# Mutating a nanobody against a gamma-glutamylcyclotransferase AIG2-like protein

The target is a gamma-glutamylcyclotransferase AIG2-like domain-containing protein from Pseudomonadota.

Target sequence: MRIQYLFVYGSLKPGEKAHHYFDQIQGIWCDAYCFGNWIDDIDIGYPIISLDTNGEKIEGKLFHSNQLQNIIKEIDQYEGEEYKRVITKIHLNNGSSVKAFIYEKKR

Starting nanobody, numbered sequentially along the chain: EVQLVESGGGVVQPGGSLRLSCAASGFTFSDRAMYWYRQAAGIERELIAAIYIGGLAAYVDSVKGRFTISRDNSENTMYLQMNSLRAEDTGLYYCATDEYVDDEYVETYWGQGTLVTVSS

The two are predicted to dock like this:
């Protein structure tokens, strides 16, 4: 199955430090959210969550592109050892949802 | 059988306008997100616009402010209004939708495409 969506909630968001990875491809951005818990770990230095359907609403941006595979490995390297890429349901503000990649805390 | 049929393509001068239509059948149209893609010669198809369930529209930066996606669920039809057309907009325009079963992606259905040529 080819996932064409990536949900971001930190430095990859439009206007943030690492957004430039998305300059290589065309895609669509919209507001979206998931559920989880922010991880308060001073050693990480970046926003990071753990997914939890009973957690708090985590607002972010959803990127949709059929070219996502062209950049996803570079983003994996950027996120590094503290994050893992998983697939989860991401909610759009109009009530619909999609399956998307997300980076969450690696245990 | 899912069918998507695009129409409205043609030849237009830069700065001109075209309105594309996508007639859909074989599925519950109002329950699906719908997409426009375009394909220039020698390039992979690229997503340019989406209209989600409930009517939320979103666009790539290169077409924002010039293109408007819309849908008429009573007519099972999606539209793309293209204004201020540029030479780089030349290509085949496809409508598309994805099929999911139990929230798992199965496949993408495509129309045959409609050709838009913007010539200076």
């Amino acid at each position: 199955m080819r996932i064409q969506y990536l949900f971001v909630y930190g430095s990859l968001k439009p206007g943030e430090k690492a957004h430039h990875y998305f300059d290589q491809i065309q895609g669509i951005w919209c507001d979206a959210y998931c559920f989880g818990n922010w991880i308060d770990d001073i050693d990480i230095g970046y926003p990071i969550i753990s997914l939890d359907t009973n957690g708090e609403k985590i607002e972010g941006k959803l990127f949709h592109s059929n070219q996502l595979q062209n950049i996803i490995k570079e983003i994996d390297q950027y996120e590094g050892e503290e994050y893992k890429r998983v697939i989860t349901k991401i909610h759009l503000n109009n009530g619909s949802s999609v399956k998307a990649f997300i980076y969450e805390k690696k245990r | 059988e899912v069918q998507l049929v695009e129409s409205g393509g043609g030849v237009v001068q830069p700065g001109g306008s075209l309105r594309l239509s996508c007639a859909a059948s074989g599925f519950t149209f109002s329950d699906r997100a719908m997409y426009w893609y375009r394909q220039a010669a020698g390039i992979e198809r690229e997503l340019i616009a989406a209209i989600y369930i409930g009517g939320l529209a979103a666009y790539v930066d290169s077409v924002k402010g010039r293109f408007t996606i819309s849908r008429d669920n009573s007519e099972n039809t999606m539209y793309l209004q293209m204004n201020s057309l540029r030479a780089e907009d030349t290509g085949l325009y496809y409508c598309a939708t994805d099929e999911y079963v139990d929230d798992e992606y199965v496949e993408t259905y495509w129309g045959q495409g409609t050709l838009v040529t913007v010539s200076s």

All structures and effects on binding described here are computed predictions, not laboratory measurements.

## Y59F

If Y59F goes into the binder, is the complex more or less stable? About equally stable, by prediction. This CDR2 residue only grazes target Ile28 with or without its hydroxyl. Binder Asp103 gains a backbone hydrogen bond to target Lys99, but the starting design remains the template, the best design so far and the basis for the next mutant.

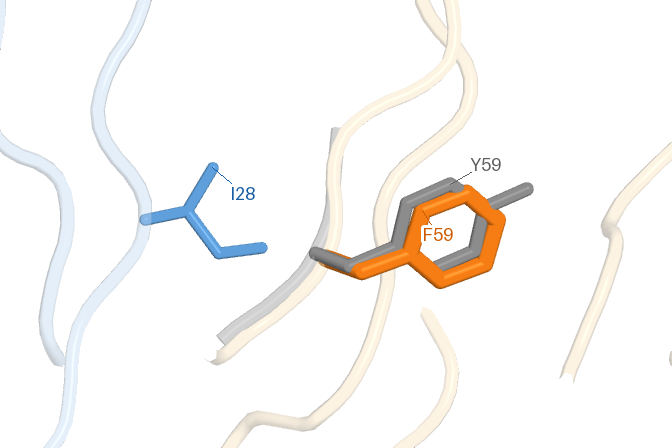
Y59F beside target Ile28, with the old side chain gray, the new one orange and target residues blue. The close-ups each come from a single predicted structure, whose polar contacts are dashed; the text follows the consensus of the predictions, so the two can differ.

## A50L

How would you characterise the effect of A50L? Predicted binding is impaired. Ala50 in CDR2 lightly brushes target Ile28, and with leucine the binder cannot be placed reliably. Crowding is plausible, though there are no dependable contacts to show it. The template keeps alanine.

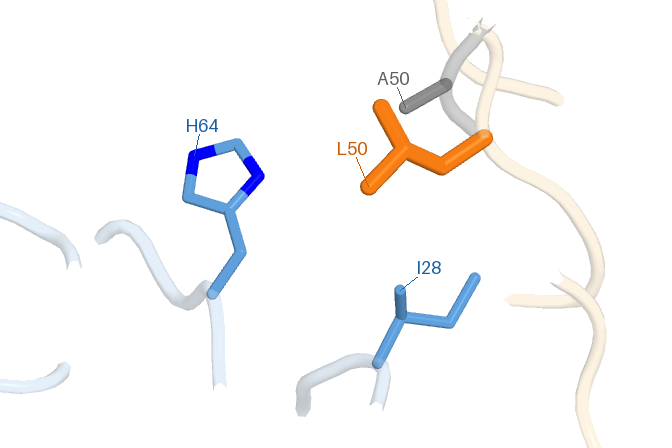
A50L with target Ile28 and His64.

## D103W

Does D103W make a better or a worse binder? A far better one, as modelled. Asp103 in CDR3 hardly reaches target Lys99, whereas tryptophan rests against both Ile87 and Lys99 on the target's strands. Its broad ring probably covers the isoleucine and the lysine's hydrocarbon stem.

Binder Ile53 also gains a backbone hydrogen bond to target Ser96, and binder Tyr100 bonds to the backbone of target Lys99. This mutant becomes the template.

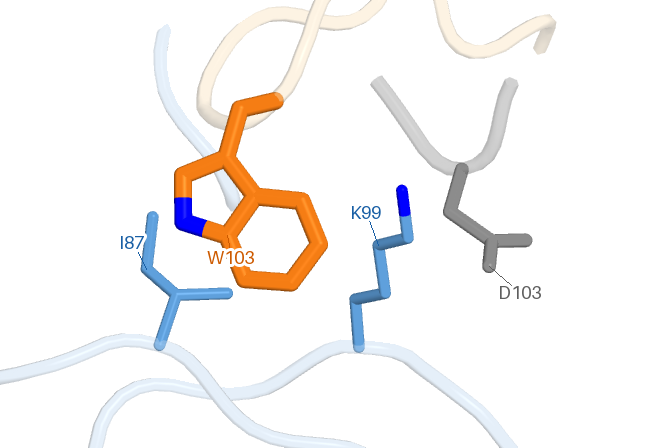
D103W with target Ile87 and Lys99, the old binder laid onto the new pose.

## A58G

Would you expect A58G to help the binder engage? Yes, it is predicted to help. Ala58 in CDR2 skims target Ile28 and Cys30, and glycine keeps only the faint Ile28 contact.

Binder Tyr52 leaves target Tyr5 to lie against target His64 and hydrogen-bond with it, while binder Val60 meets target Gln26. Removing the methyl may let this face settle differently, at the cost of the contacts from binder Ile53 to target Ser96 and binder Leu56 to target Leu92. A58G joins D103W in the template.

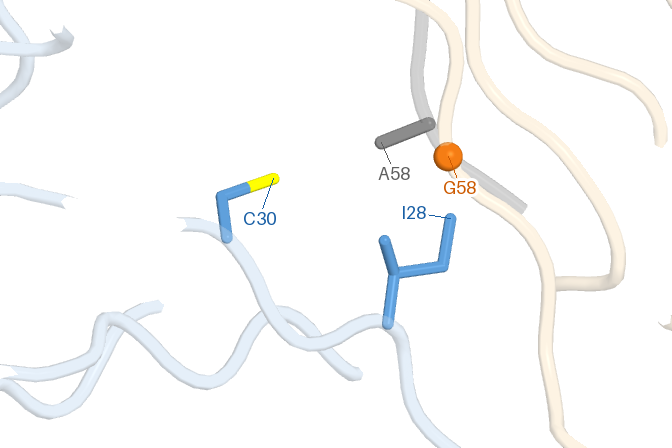
A58G with target Ile28 and Cys30.

## G54L

Is the complex more or less stable with G54L? Far less stable, the prediction says. Gly54 in CDR2 sits just within reach of target Asn94. Leucine presses against target Asn94 and Gly95, but binder Ile53 loses its backbone hydrogen bond to Asn94, and binder Tyr52 no longer rests on target His64. The added bulk seems to hold CDR2 away from this target loop, and the mutation is dropped.

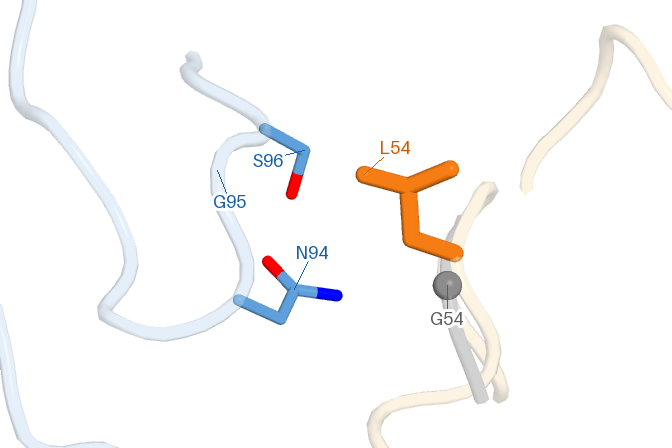
G54L with target Asn94, Gly95 and Ser96.

## V101L

What does V101L do to binding? It impairs computed binding. Neither side chain at this CDR3 position keeps contact with the target, so the effect is presumably indirect, perhaps through loop shape.

Salt bridges from binder Asp98 to target Arg2 and binder Glu104 to target Lys99 disappear. CDR2 regains contacts with target Tyr5, Leu92 and Ser96, while its Leu56 leaves target Asn94. Valine stays.

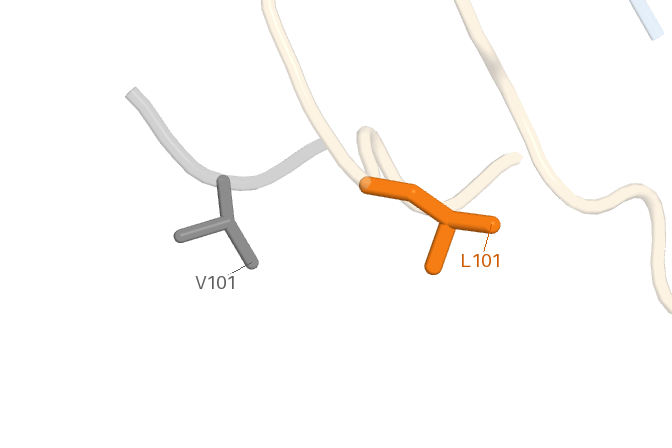
V101L, the old binder laid onto the new pose, with no target residue near enough to draw.

## Y59M and V101L

Do Y59M and V101L together give a better or a worse binder? A worse one, by prediction. Methionine, like tyrosine, only grazes target Gly27 and Ile28, and binder Leu101 again finds no steady partner. The same salt bridges vanish as with V101L alone, so methionine offers no evident rescue. The template is unchanged.

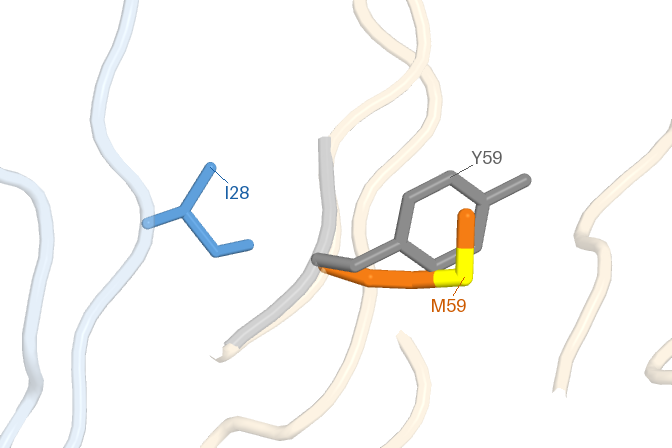
Y59M, from the mutant that also carries V101L, with target Ile28.

## Y59M and D98G

Should Y59M with D98G help engagement? No, the pair is predicted to hinder it greatly. Binder position 59 stays marginal, while glycine at 98 in CDR3 removes the salt bridge to target Arg2. Binder Tyr105 and Thr108 also lose contacts with that arginine.

Losing the charge and loosening the loop could explain the result, but neither mutation is tested alone. Neither is kept.

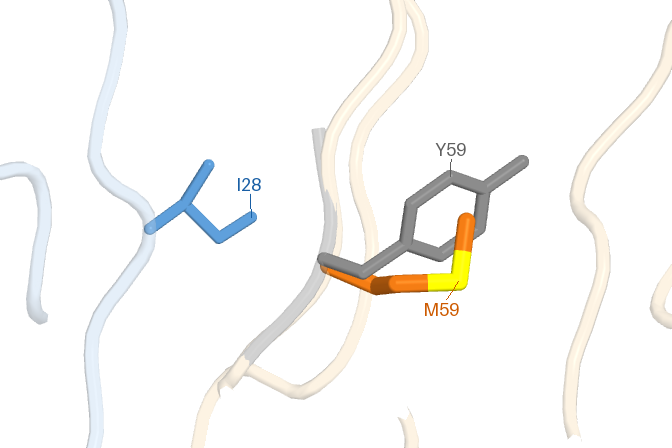
Y59M, from the mutant that also carries D98G, with target Ile28.

## G58M

Would G58M leave the complex more or less stable? Much less stable, as modelled. Methionine lies against target Ile28 and Cys30, where glycine makes little contact. Yet binder Tyr52 loses its hold on target His64, and binder Asp98 its bridge to target Arg2. The new local contact apparently disturbs the wider fit, and the template keeps glycine.

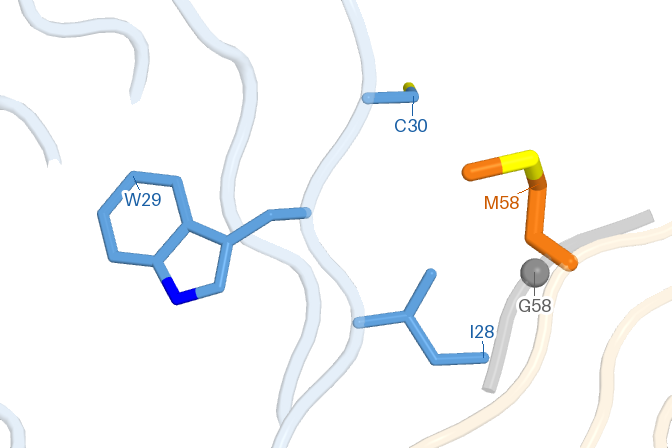
G58M with target Ile28, Trp29 and Cys30.

## A50V and L56F

How does binding fare with A50V and L56F? It is predicted to be severely impaired. In the template's CDR2, Ala50 brushes target Ile28 and Leu56 leans on target Asn94. The mutant has no trustworthy bound arrangement, so contacts cannot assign the blame. Tight space at position 50 would agree with A50L, but the phenylalanine may contribute. Both mutations are dropped.

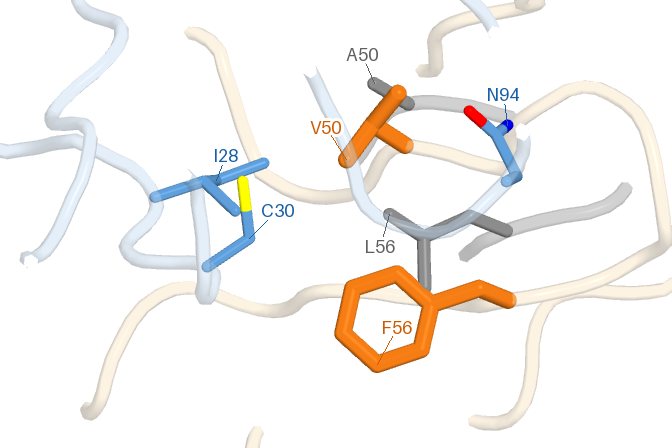
A50V and L56F with target Ile28, Cys30 and Asn94.

## G54H

Is the binder better or worse with G54H? Far worse, in the computed complex. Histidine makes fuller contact with target Asn94 than glycine does, but binder Tyr52 stops resting on target His64, and binder Asp98 loses its bridge to target Arg2.

A polar ring fares as badly as hydrophobic leucine, suggesting that this position needs glycine's small size or backbone freedom. Gly54 stays.

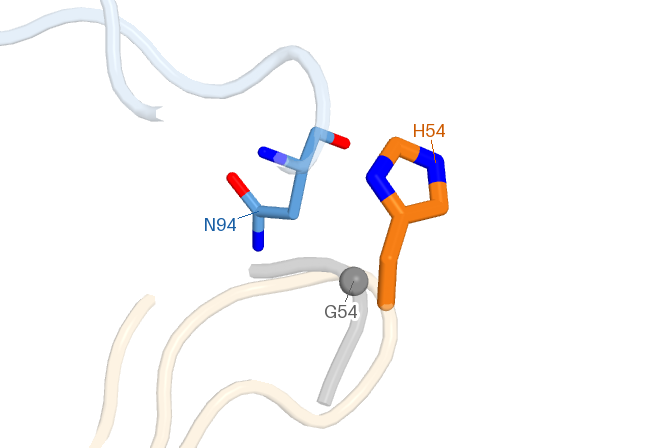
G54H with target Asn94.

## I53Q

Would you expect I53Q to aid engagement? No, it is expected to hinder it. Ile53 in CDR2 makes a backbone hydrogen bond to target Asn94, whereas glutamine only skims target Asn94 and Ser96. The branched hydrophobic side chain may help position that backbone.

Binder Tyr100 gains contacts with target Ile3 and Lys99, but binder Tyr52 trades target His64 for Tyr5, and the salt bridge to target Arg2 breaks. The template retains isoleucine.

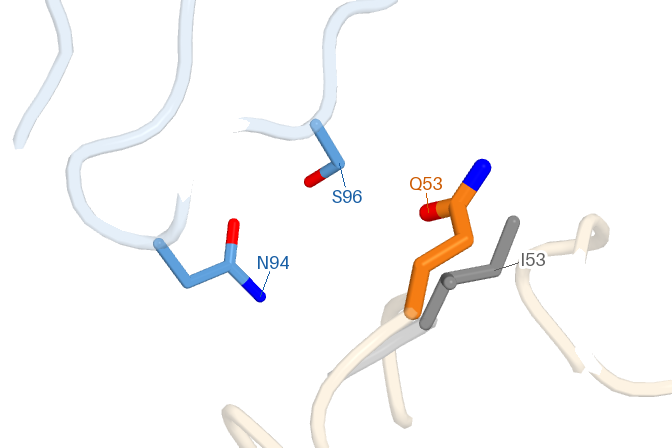
I53Q with target Asn94 and Ser96.

## G58R

With G58R, does the complex become more or less stable? Far less stable, by prediction. Gly58 in CDR2 only just meets target Ile28, and with arginine the binder's placement is too uncertain to read any contacts. Since alanine and methionine also do worse than glycine here, the long, charged side chain probably lacks room. The template keeps glycine.

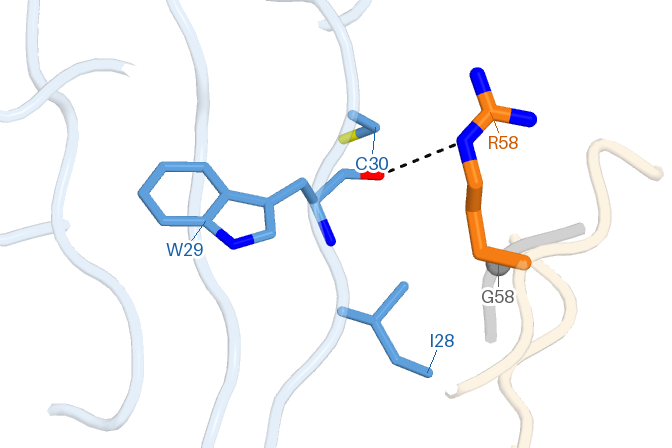
G58R with target Ile28, Trp29 and Cys30.

## T108N

How would you describe the outcome of T108N? Modelled binding is impaired. Thr108 in CDR3 hydrogen-bonds to target Arg2, while asparagine lies against target Met1 instead. The salt bridges to target Arg2 and Lys99 go, and CDR2 rearranges as it does with V101L. Asparagine is also polar, but its shape may suit the arginine less well. Threonine stays.

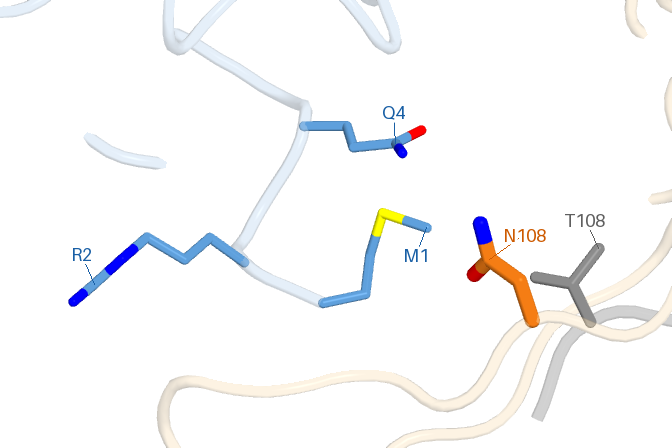
T108N with target Met1, Arg2 and Gln4.

## W103G

Does W103G make a better or a worse binder? A worse one, as computed. In the current template, binder Trp103 lies against target Lys89 and Ser97, having shifted from its earlier partners. Glycine gives up that surface and scarcely reaches target Lys99, which probably explains the loss. The mutant is set aside.

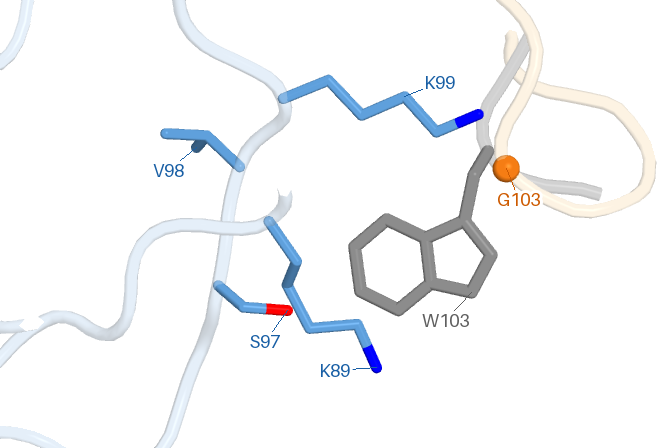
W103G with target Lys89, Ser97, Val98 and Lys99.

## Y35S and W103N

Would you expect Y35S and W103N to help the binder engage? Yes, together they are predicted to help. Tyr35 in CDR1 hydrogen-bonds to target Tyr5 and rests on target His64, while serine has no lasting contact. Binder Asn103 exchanges tryptophan's broad contact for a hydrogen bond to target Lys99, a natural partner for an amide oxygen.

Binder Tyr37 gains a hydrogen bond to target Gln4, binder Tyr52 reaches target Tyr5, and binder Ile53 regains its backbone bond to target Ser96. Binder Leu56 leaves target Asn94, and the bridges from binder Asp98 to target Arg2 and binder Glu104 to target Lys99 go, so neither bridge appears indispensable. Serine may make room for Tyr52, but neither mutation can be credited alone. Both are carried forward.

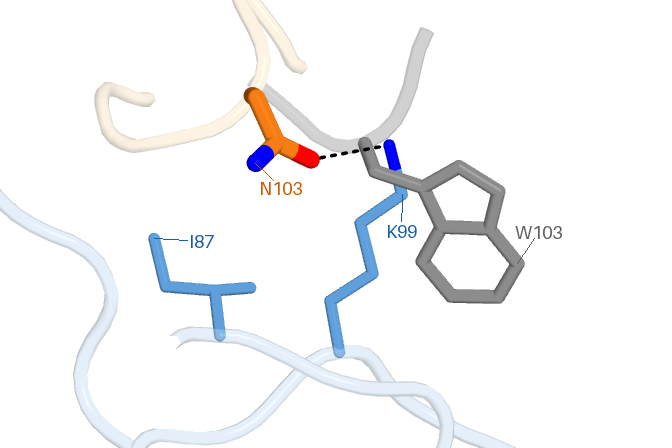
W103N with target Ile87 and Lys99, the old binder laid onto the new pose.

## What the target wants from a binder

The best design overall carries Y35S, A58G and D103N relative to the start. It is predicted to bind far better than the starting design, with a confidently modelled interface.

Final sequence: EVQLVESGGGVVQPGGSLRLSCAASGFTFSDRAMSWYRQAAGIERELIAAIYIGGLAGYVDSVKGRFTISRDNSENTMYLQMNSLRAEDTGLYYCATDEYVDNEYVETYWGQGTLVTVSS

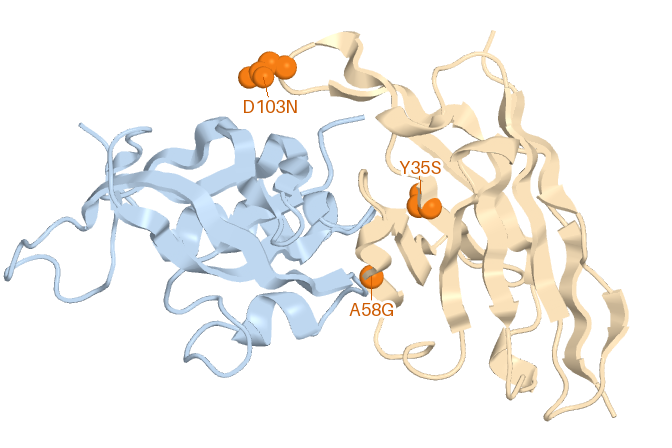
The whole final complex, target pale blue and binder pale orange, with side chains that differ from the start as orange spheres.

The predictions favor a compact CDR2 that brings aromatic Tyr52 against target Tyr5, Cys30, His64 and Leu92. Beside it, hydrophobic Ile53 makes backbone hydrogen bonds to target Asn94 and Ser96, and Leu56 covers target Leu92. The framework contributes too: hydrophobic Leu47 and Val60 meet the target's Gln26 to Ile28 stretch, while polar Tyr37, Glu44, Arg45, Glu46 and Ser62 share hydrogen bonds to target Gln4, Gln26, Asn66 and Gln67.

In CDR3, they favor backbone pairing of Glu104 and Val106 with target Ile3 and Met1, with acidic Glu104 and aromatic Tyr105 holding target Arg2. Binder position 103 does best with a side chain that engages the target, either tryptophan or, alongside Ser35, asparagine.

They favor keeping binder Ala50, Gly54, Gly58, Ile53, Val101 and Thr108, and probably Asp98. Above all, they argue against bulk at binder positions 54 and 58, where every large side chain tried brings a large loss of predicted binding, even when it adds local contact.